# Variants of a nanobody against Stage V sporulation protein S

A phenylalanine, set in a helix among small, polar and charged neighbours, is the most distinctive residue of this site on Stage V sporulation protein S from Thermotogota. The binder is a nanobody of 115 residues. All structures and changes in binding described here are computed from modelled interfaces, not measured.

Target sequence: MEILKVSSKSSPNKVAGAIVGSLKKNEKVEIQAIGAGAVNQASKSLAVARRFLEQEGLDLYVVPAFIEIQIGNETRTGISFKVYLQKSESKN

Starting nanobody: QLQLVESGGGLVQAGGSMRLSCAASRNEDDYFMGWHRQAPGKQRELVAKILGSYTLYADSVKGRFTISRDNTKNTVYLQMNSLKVEDTAVYYCAAAPSSTGEEYWGQGTQVTVSS

This is the structural model for those sequences.
């Protein structure tokens, strides 16, 4: 599964483009974020990605979890967002 | 308030080329940008969108139109090649700030392709 690391300084537009690209290629992607700012940017990126996917009749769903992430010689607790492609629900 | 400034429309002969530009009035925001069009008597349709490095095109324009973006200016471009009479429409720039998701539209620019 491709991993996208997101920081508090990440551009939601750019991250969303990477999410859409990975979902279209592999139907799944993981986003990793440490701290409130990074989680905020990851969440916004997911919202932007959904708007883009909707125009193709597609959507996504997300399974969050706590994970431990190695940064240099430190281990930090972060959030993993496992993201999966799905079809949008059909309307009558 | 976000303002979108469109330029580049006009009259062009079939088989010709034209480039549309759309600049957002604020450069400090991160925008989700794209182009739509509306032909007389038809509904507005997506033409192209750009999201980071990812692009999306309507099937009717693939291979002929190219969307691109100058990140330093929050400006999006639509290069239209091999134009057909069927491309005649009012072309609208649309943008949404990634922070709010609120969608803004330009006033539109007429593109007329003559045979």
């Amino acid at each position: 599964m491709e991993i996208l690391k997101v920081s508090s300084k990440s551009s939601p537009n750019k991250v969303a483009g990477a999410i859409v690209g990975s979902l279209k290629k592999n139907e799944k992607v993981e986003i990793q974020a440490i701290g409130a700012g990074a989680v905020n940017q990851a969440s916004k990126s997911l919202a932007v990605a959904r708007r883009f996917l909707e125009q193709e009749g597609l959507d996504l769903y997300v399974v969050p979890a706590f994970i431990e992430i190695q940064i240099g010689n430190e281990t930090r607790t972060g959030i993993s967002f496992k993201v999966y492609l799905q079809k949008s629900e059909s309307k009558n | 308030q976000l303002q979108l400034v469109e330029s580049g429309g006009g009259l062009v002969q079939a088989g010709g080329s034209m480039r549309l530009s759309c600049a957002a009035s604020r450069n400090e925001d991160d925008y989700f940008m794209g182009w739509h069009r509306q032909a007389p008597g038809k509904q507005r349709e997506l033409v192209a969108k750009i999201l980071g490095s990812y692009t999306l095109y309507a099937d009717s324009v693939k291979g002929r139109f190219t969307i691109s973006r100058d990140n330093t200016k929050n400006t999006v471009y639509l290069q239209m090649n091999s134009l057909k009479v069927e491309d005649t429409a009012v072309y609208y720039c649309a943008a949404a700030p990634s922070s709010t998701g609120e969608e803004y539209w330009g006033q539109g620019t007429q593109v007329t392709v003559s045979s």

Numbering is sequential along each chain and follows no antibody scheme. Initially, the nanobody's Phe32, Lys49, Leu51, Tyr54 and Leu56 surround that phenylalanine, target Phe52. CDR1 reaches target Ser11 and Asn13, while CDR3 meets target Pro12 and Arg51.

## 1. S98A

S98A in CDR3 leaves predicted affinity essentially unchanged, so the starting design remains the current lead. Alanine rests against target Pro12 as serine does, suggesting that the hydroxyl adds little in this pose.

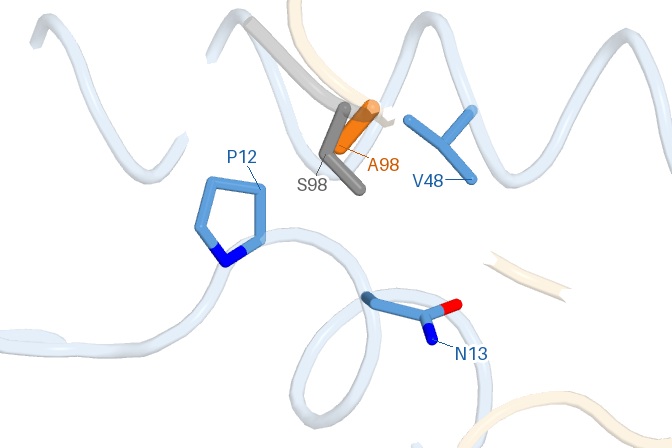
S98A, with the old side chain gray, the new one orange, and target Pro12, Asn13 and Val48 blue. Throughout, dashed lines are the polar contacts of just the one model drawn; the discussion ignores those that don't recur across predictions.

## 2. G52F

The CDR2 mutation G52F scores below the current lead. The glycine lies at the edge of contact with target Asn13 and Lys14, and the variant cannot be placed reliably. There may be no room for a ring, or the loop may need glycine's flexibility.

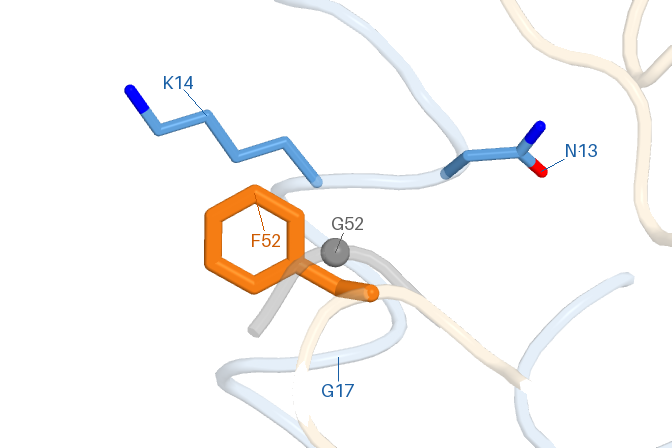
G52F beside target Asn13, Lys14 and Gly17.

## 3. D30N

With D30N in CDR1, predicted affinity rises sharply, and the variant becomes the current lead. Aspartate hydrogen-bonds to target Ser11 and the Asn13 backbone, whereas the neutral asparagine only grazes target Pro12, Asn13, Lys44 and Val48. Nanobody Asp29 now meets target Pro12 and bonds backbone to backbone with Asn13, and nanobody Phe32 gains contact with target Gln55. The benefit may therefore come from how the loop settles in this background.

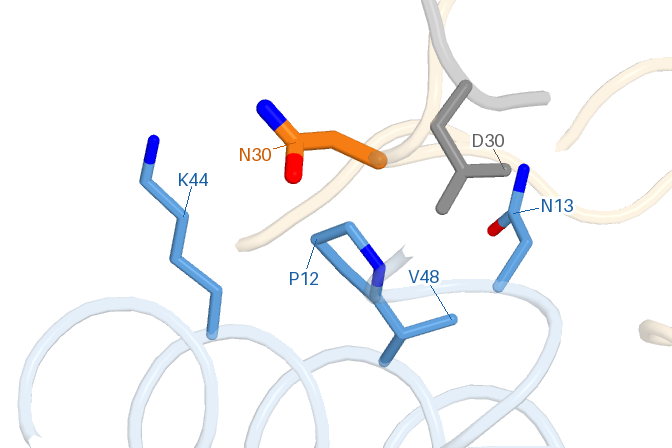
D30N near target Pro12, Asn13, Lys44 and Val48, with the old binder overlaid on the new pose.

## 4. F32D+L51I+S98I

F32D+L51I+S98I, which alters every CDR, scores far below the current lead. Beforehand, nanobody Phe32 lies against target Arg51, Phe52 and Gln55, and nanobody Leu51 fits among target Asn13, Ala16, Gly17, Val48 and Phe52; the serine merely skims Arg51. No dependable pose emerges. Putting a charge in place of the ring is plausibly costly, but the mutations cannot be judged separately.

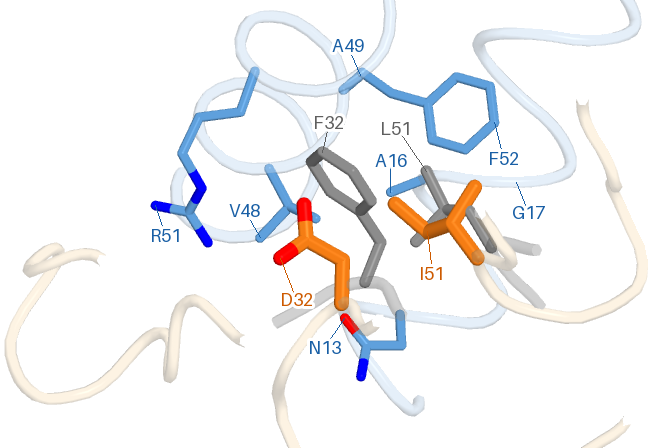
L51I and F32D amid target residues including Asn13, Val48, Arg51 and Phe52.

## 5. K49V

Predicted affinity falls steeply with K49V in CDR2. The lysine runs along target Phe52 and hydrogen-bonds to its backbone and to target Gln55. Valine is short and has no side-chain donor, which probably explains the loss, although the new pose is uncertain.

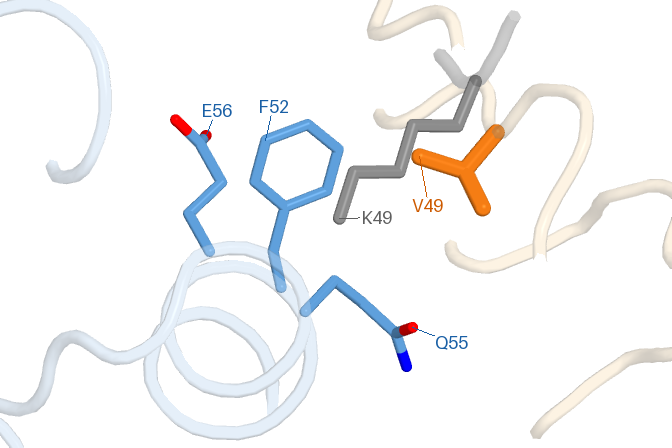
K49V with target Phe52, Gln55 and Glu56.

## 6. Y31R+K49L

Y31R+K49L is predicted to bind far more weakly than the current lead. In CDR1, Tyr31 bonds to target Asn13 through its backbone, as arginine could in principle. Leucine, though longer than valine, still lacks lysine's amino group. Position 49 is thus the likelier cause, but there is no trustworthy structure to confirm it.

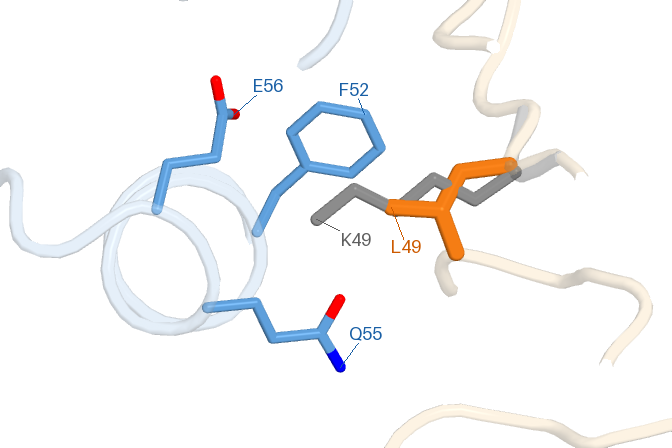
K49L near target Phe52, Gln55 and Glu56, with the variant overlaid on the earlier pose.

## 7. F32Y+L51V+E103R

F32Y+L51V+E103R scores below the current lead. The pose shifts, and the new tyrosine holds none of phenylalanine's contacts steadily. The valine meets target Phe52 and Gln55, leaving the patch around Ala16 that leucine covers. In CDR3, the glutamate's marginal contact with target Gln55 gives way to no lasting contact for arginine. Poorer nonpolar packing is a reasonable reading of the combined effect.

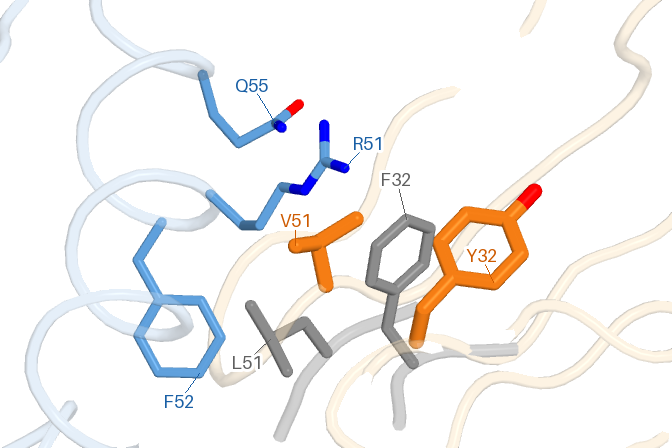
L51V and F32Y near target Arg51, Phe52 and Gln55, with the old binder overlaid on the new pose.

## 8. D29R+N30F

Predicted affinity falls with D29R+N30F in CDR1. Arginine loses the aspartate's contact with target Pro12 and its backbone hydrogen bonding to Asn13. The new phenylalanine's backbone bonds to target Asn13 instead, and nanobody Tyr31 reaches target Val48, apparently without making up the difference.

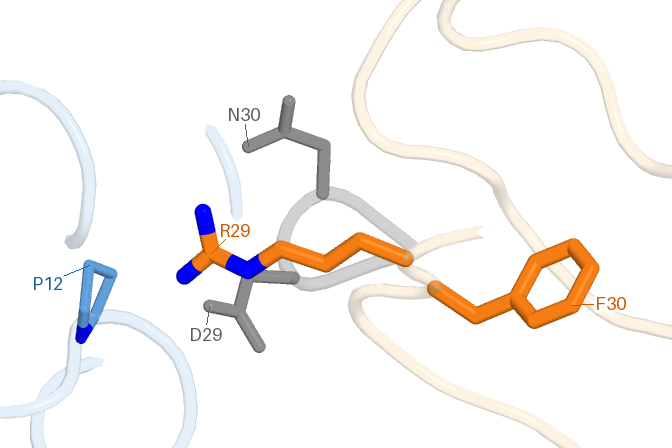
D29R and N30F near target Pro12, with the old binder overlaid on the new pose.

## 9. G101V

G101V in CDR3 scores far below the current lead. The glycine only brushes target Arg51, and the variant's placement is unresolved, so contacts do not explain the loss. A branched side chain may crowd or distort the loop.

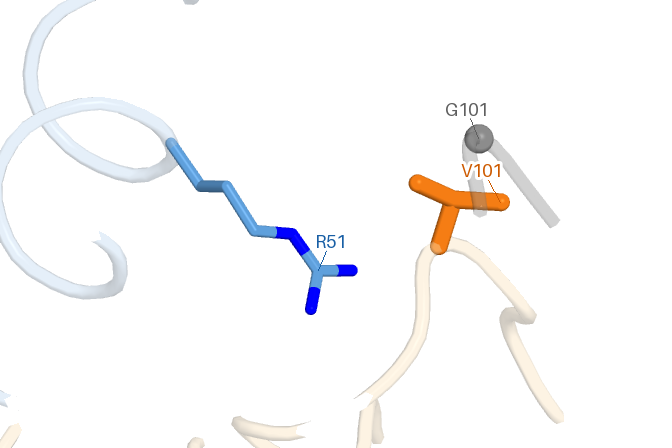
G101V beside target Arg51.

## 10. Y54L

With Y54L in CDR2, the nanobody is predicted to bind much more weakly. Tyrosine covers target Gly17, Val20, Gly21 and Phe52 and hydrogen-bonds to Lys24. Glycines leave a helix surface open to a flat ring. Leucine, for which no convincing pose is found, probably cannot match that fit and has no hydroxyl.

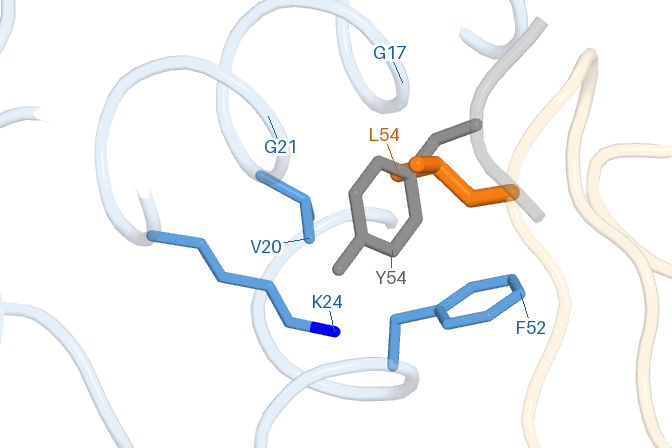
Y54L with target Gly17, Val20, Gly21, Lys24 and Phe52.

## 11. Y31I+I50Y+Y54F

Predicted affinity falls sharply with Y31I+I50Y+Y54F. Phenylalanine keeps the ring at position 54 but lacks the hydroxyl that bonds to target Lys24. The other mutations replace a residue whose backbone bonds to target Asn13 and enlarge a CDR2 residue that scarcely reaches target Phe52. The complex is not modelled reliably, and any of the three could be responsible.

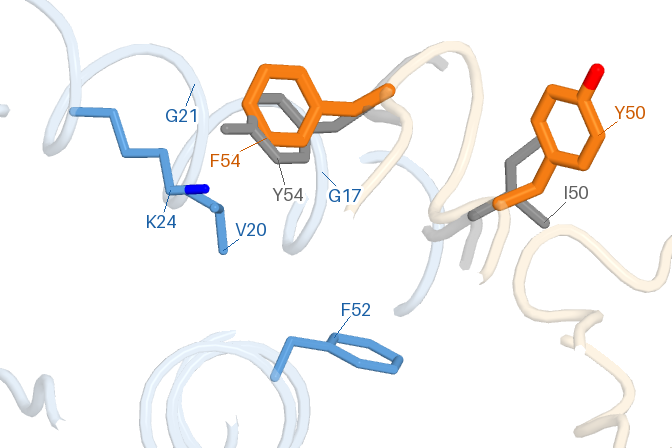
Y54F and I50Y with target Gly17, Val20, Gly21, Lys24 and Phe52.

## 12. N30D+L56R+A96V

N30D+L56R+A96V scores far below the current lead. Replacing a loosely engaged CDR2 leucine, arginine contacts target Phe52 and forms a salt bridge with Glu56, but sits near the like charge of target Lys24. The restored aspartate bonds to target Ser11, while nanobody Asp29 loses its contact with target Pro12 and its backbone pairing with Asn13. The CDR3 valine presses on target Arg51. Repulsion and a resettled CDR1 may both contribute.

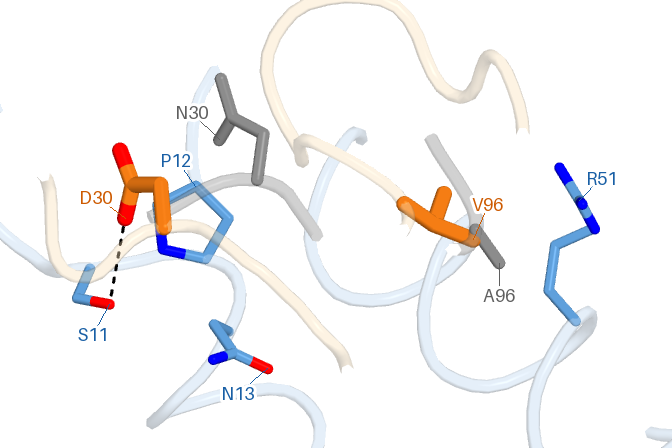
N30D and A96V near target Ser11, Pro12, Asn13 and Arg51, with the old binder overlaid on the new pose.

## 13. F32W+K49W

F32W+K49W is predicted to bind far more weakly. Both original residues lie against target Phe52, where two tryptophans may be too bulky, and the lysine's hydrogen-bonding amino group is gone. The model settles on no clear arrangement.

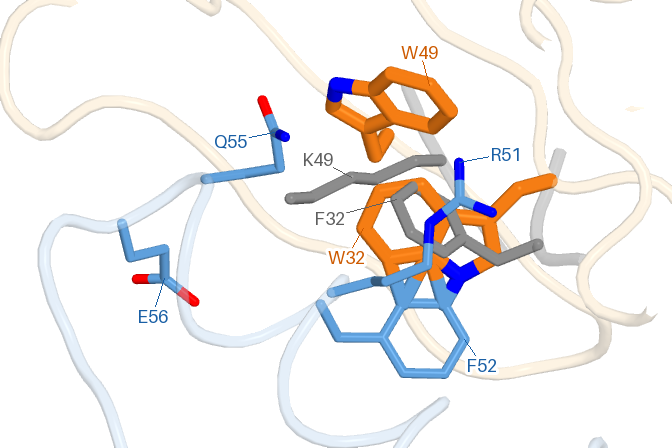
F32W and K49W with target Arg51, Phe52, Gln55 and Glu56.

## 14. F32M

With F32M alone, predicted affinity falls steeply. The variant has no reliable pose, but the result suggests that a flexible nonpolar chain cannot replace the rigid ring against target Arg51, Phe52 and Gln55.

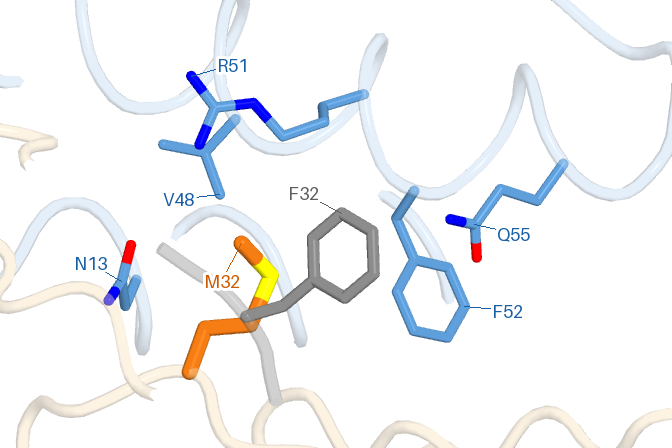
F32M with target Asn13, Val48, Arg51, Phe52 and Gln55.

## 15. L56W+T100S

L56W+T100S scores above the current lead and replaces it. Where leucine only grazes target Phe52 and Glu56, tryptophan lies against Glu56 and hydrogen-bonds to it, as its indole NH allows. Nanobody Lys49 also gains contact with that glutamate. In CDR3, serine just reaches target Arg51, whereas threonine has no stable contact. Tryptophan seems the likelier contributor, though it is not tested alone.

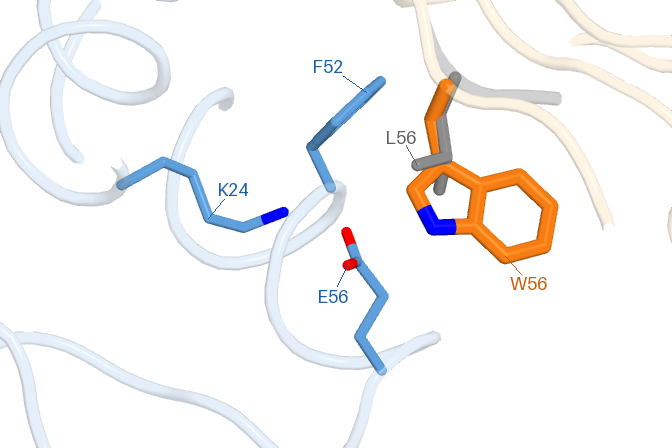
L56W with target Lys24, Phe52 and Glu56.

## 16. N30I

N30I scores about level with the current lead and is not kept. Asparagine skims target Val48, while isoleucine bonds to target Asn13 through its backbone. Nanobody Tyr31 and Gly101 gain contacts as Asp29 and Phe32 lose some, and these changes may cancel.

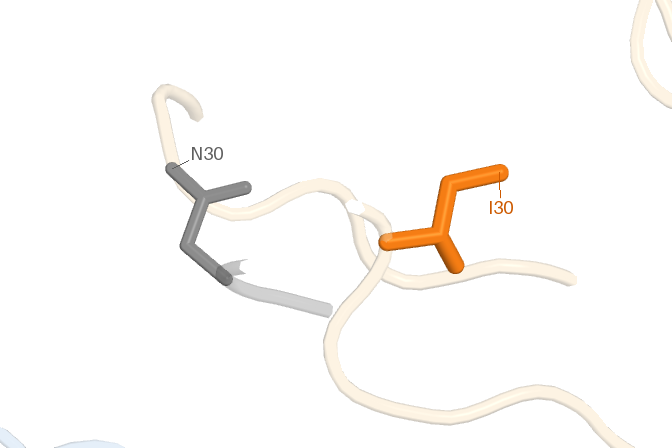
N30I, with the old binder overlaid on the new pose and no target residue close enough to draw.

## 17. N30D+A96V+P97L

Predicted affinity rises with N30D+A96V+P97L, which becomes the current lead. The new residues make only glancing contact with target Asn13, Gln55 and Arg51, respectively, and the CDR3 proline's backbone bond to Arg51 is lost. However, nanobody Asp29 gains packing and a hydrogen bond with target Asn13, and nanobody Ser98 meets target Val48, suggesting an indirect benefit through loop shape. N30D and A96V also occur in trial 12, so how they fare appears to depend on the accompanying mutations.

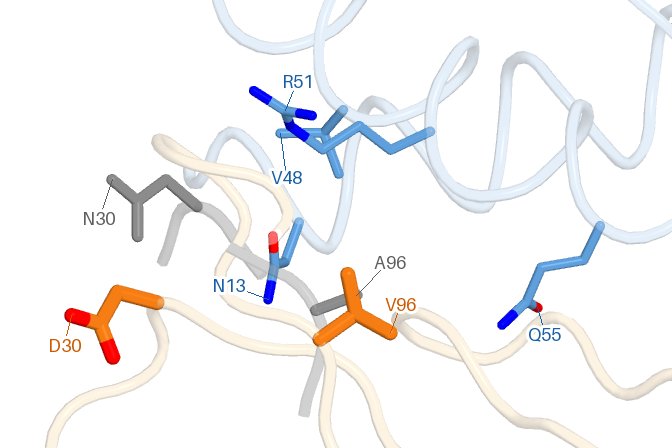
N30D and A96V with target Asn13, Val48, Arg51 and Gln55.

## The final design and what the target favors

The variant from trial 17 is the best overall and is predicted to bind far more tightly than the start, with a confidently modelled interface. It carries L56W+A96V+P97L+T100S, with position 30 back to aspartate.

Final nanobody: QLQLVESGGGLVQAGGSMRLSCAASRNEDDYFMGWHRQAPGKQRELVAKILGSYTWYADSVKGRFTISRDNTKNTVYLQMNSLKVEDTAVYYCAAVLSSSGEEYWGQGTQVTVSS

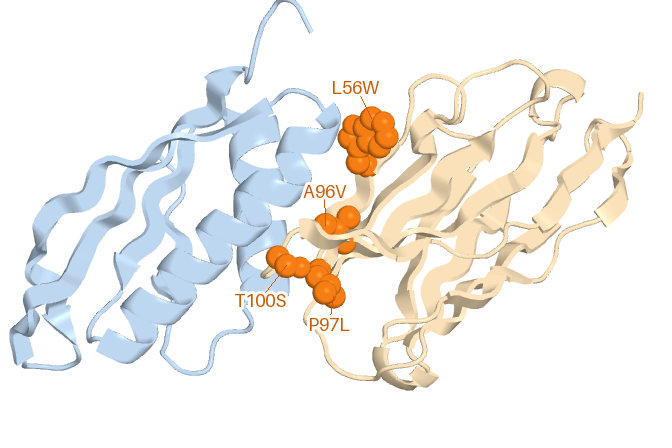
The final complex, with the target pale blue, the nanobody pale orange and side chains that differ from the start as orange spheres.

The predictions favor enclosing target Phe52 with nanobody Phe32, Lys49, Leu51 and Tyr54. Position 32 suits a plain aromatic ring, and position 49 a long, positive donor that reaches the target's Phe52 backbone, Gln55 and Glu56. Position 54 suits a ring over the target's helical glycines, with a hydroxyl for Lys24. Leucine appears to fit at 51 and tryptophan at 56, although both are assessed only in combinations.

At the rim, the predictions favor hydrogen bonds from nanobody Asp29, Ser98 and the Tyr31 backbone to target Asn13, and from the CDR3 backbone to target Arg51, while the choice at position 30 depends on context. They disfavor bulky replacements for nanobody Gly52 and Gly101, nonpolar residues at 49, loss of the rings at 32 and 54, and possibly a positive charge near target Lys24.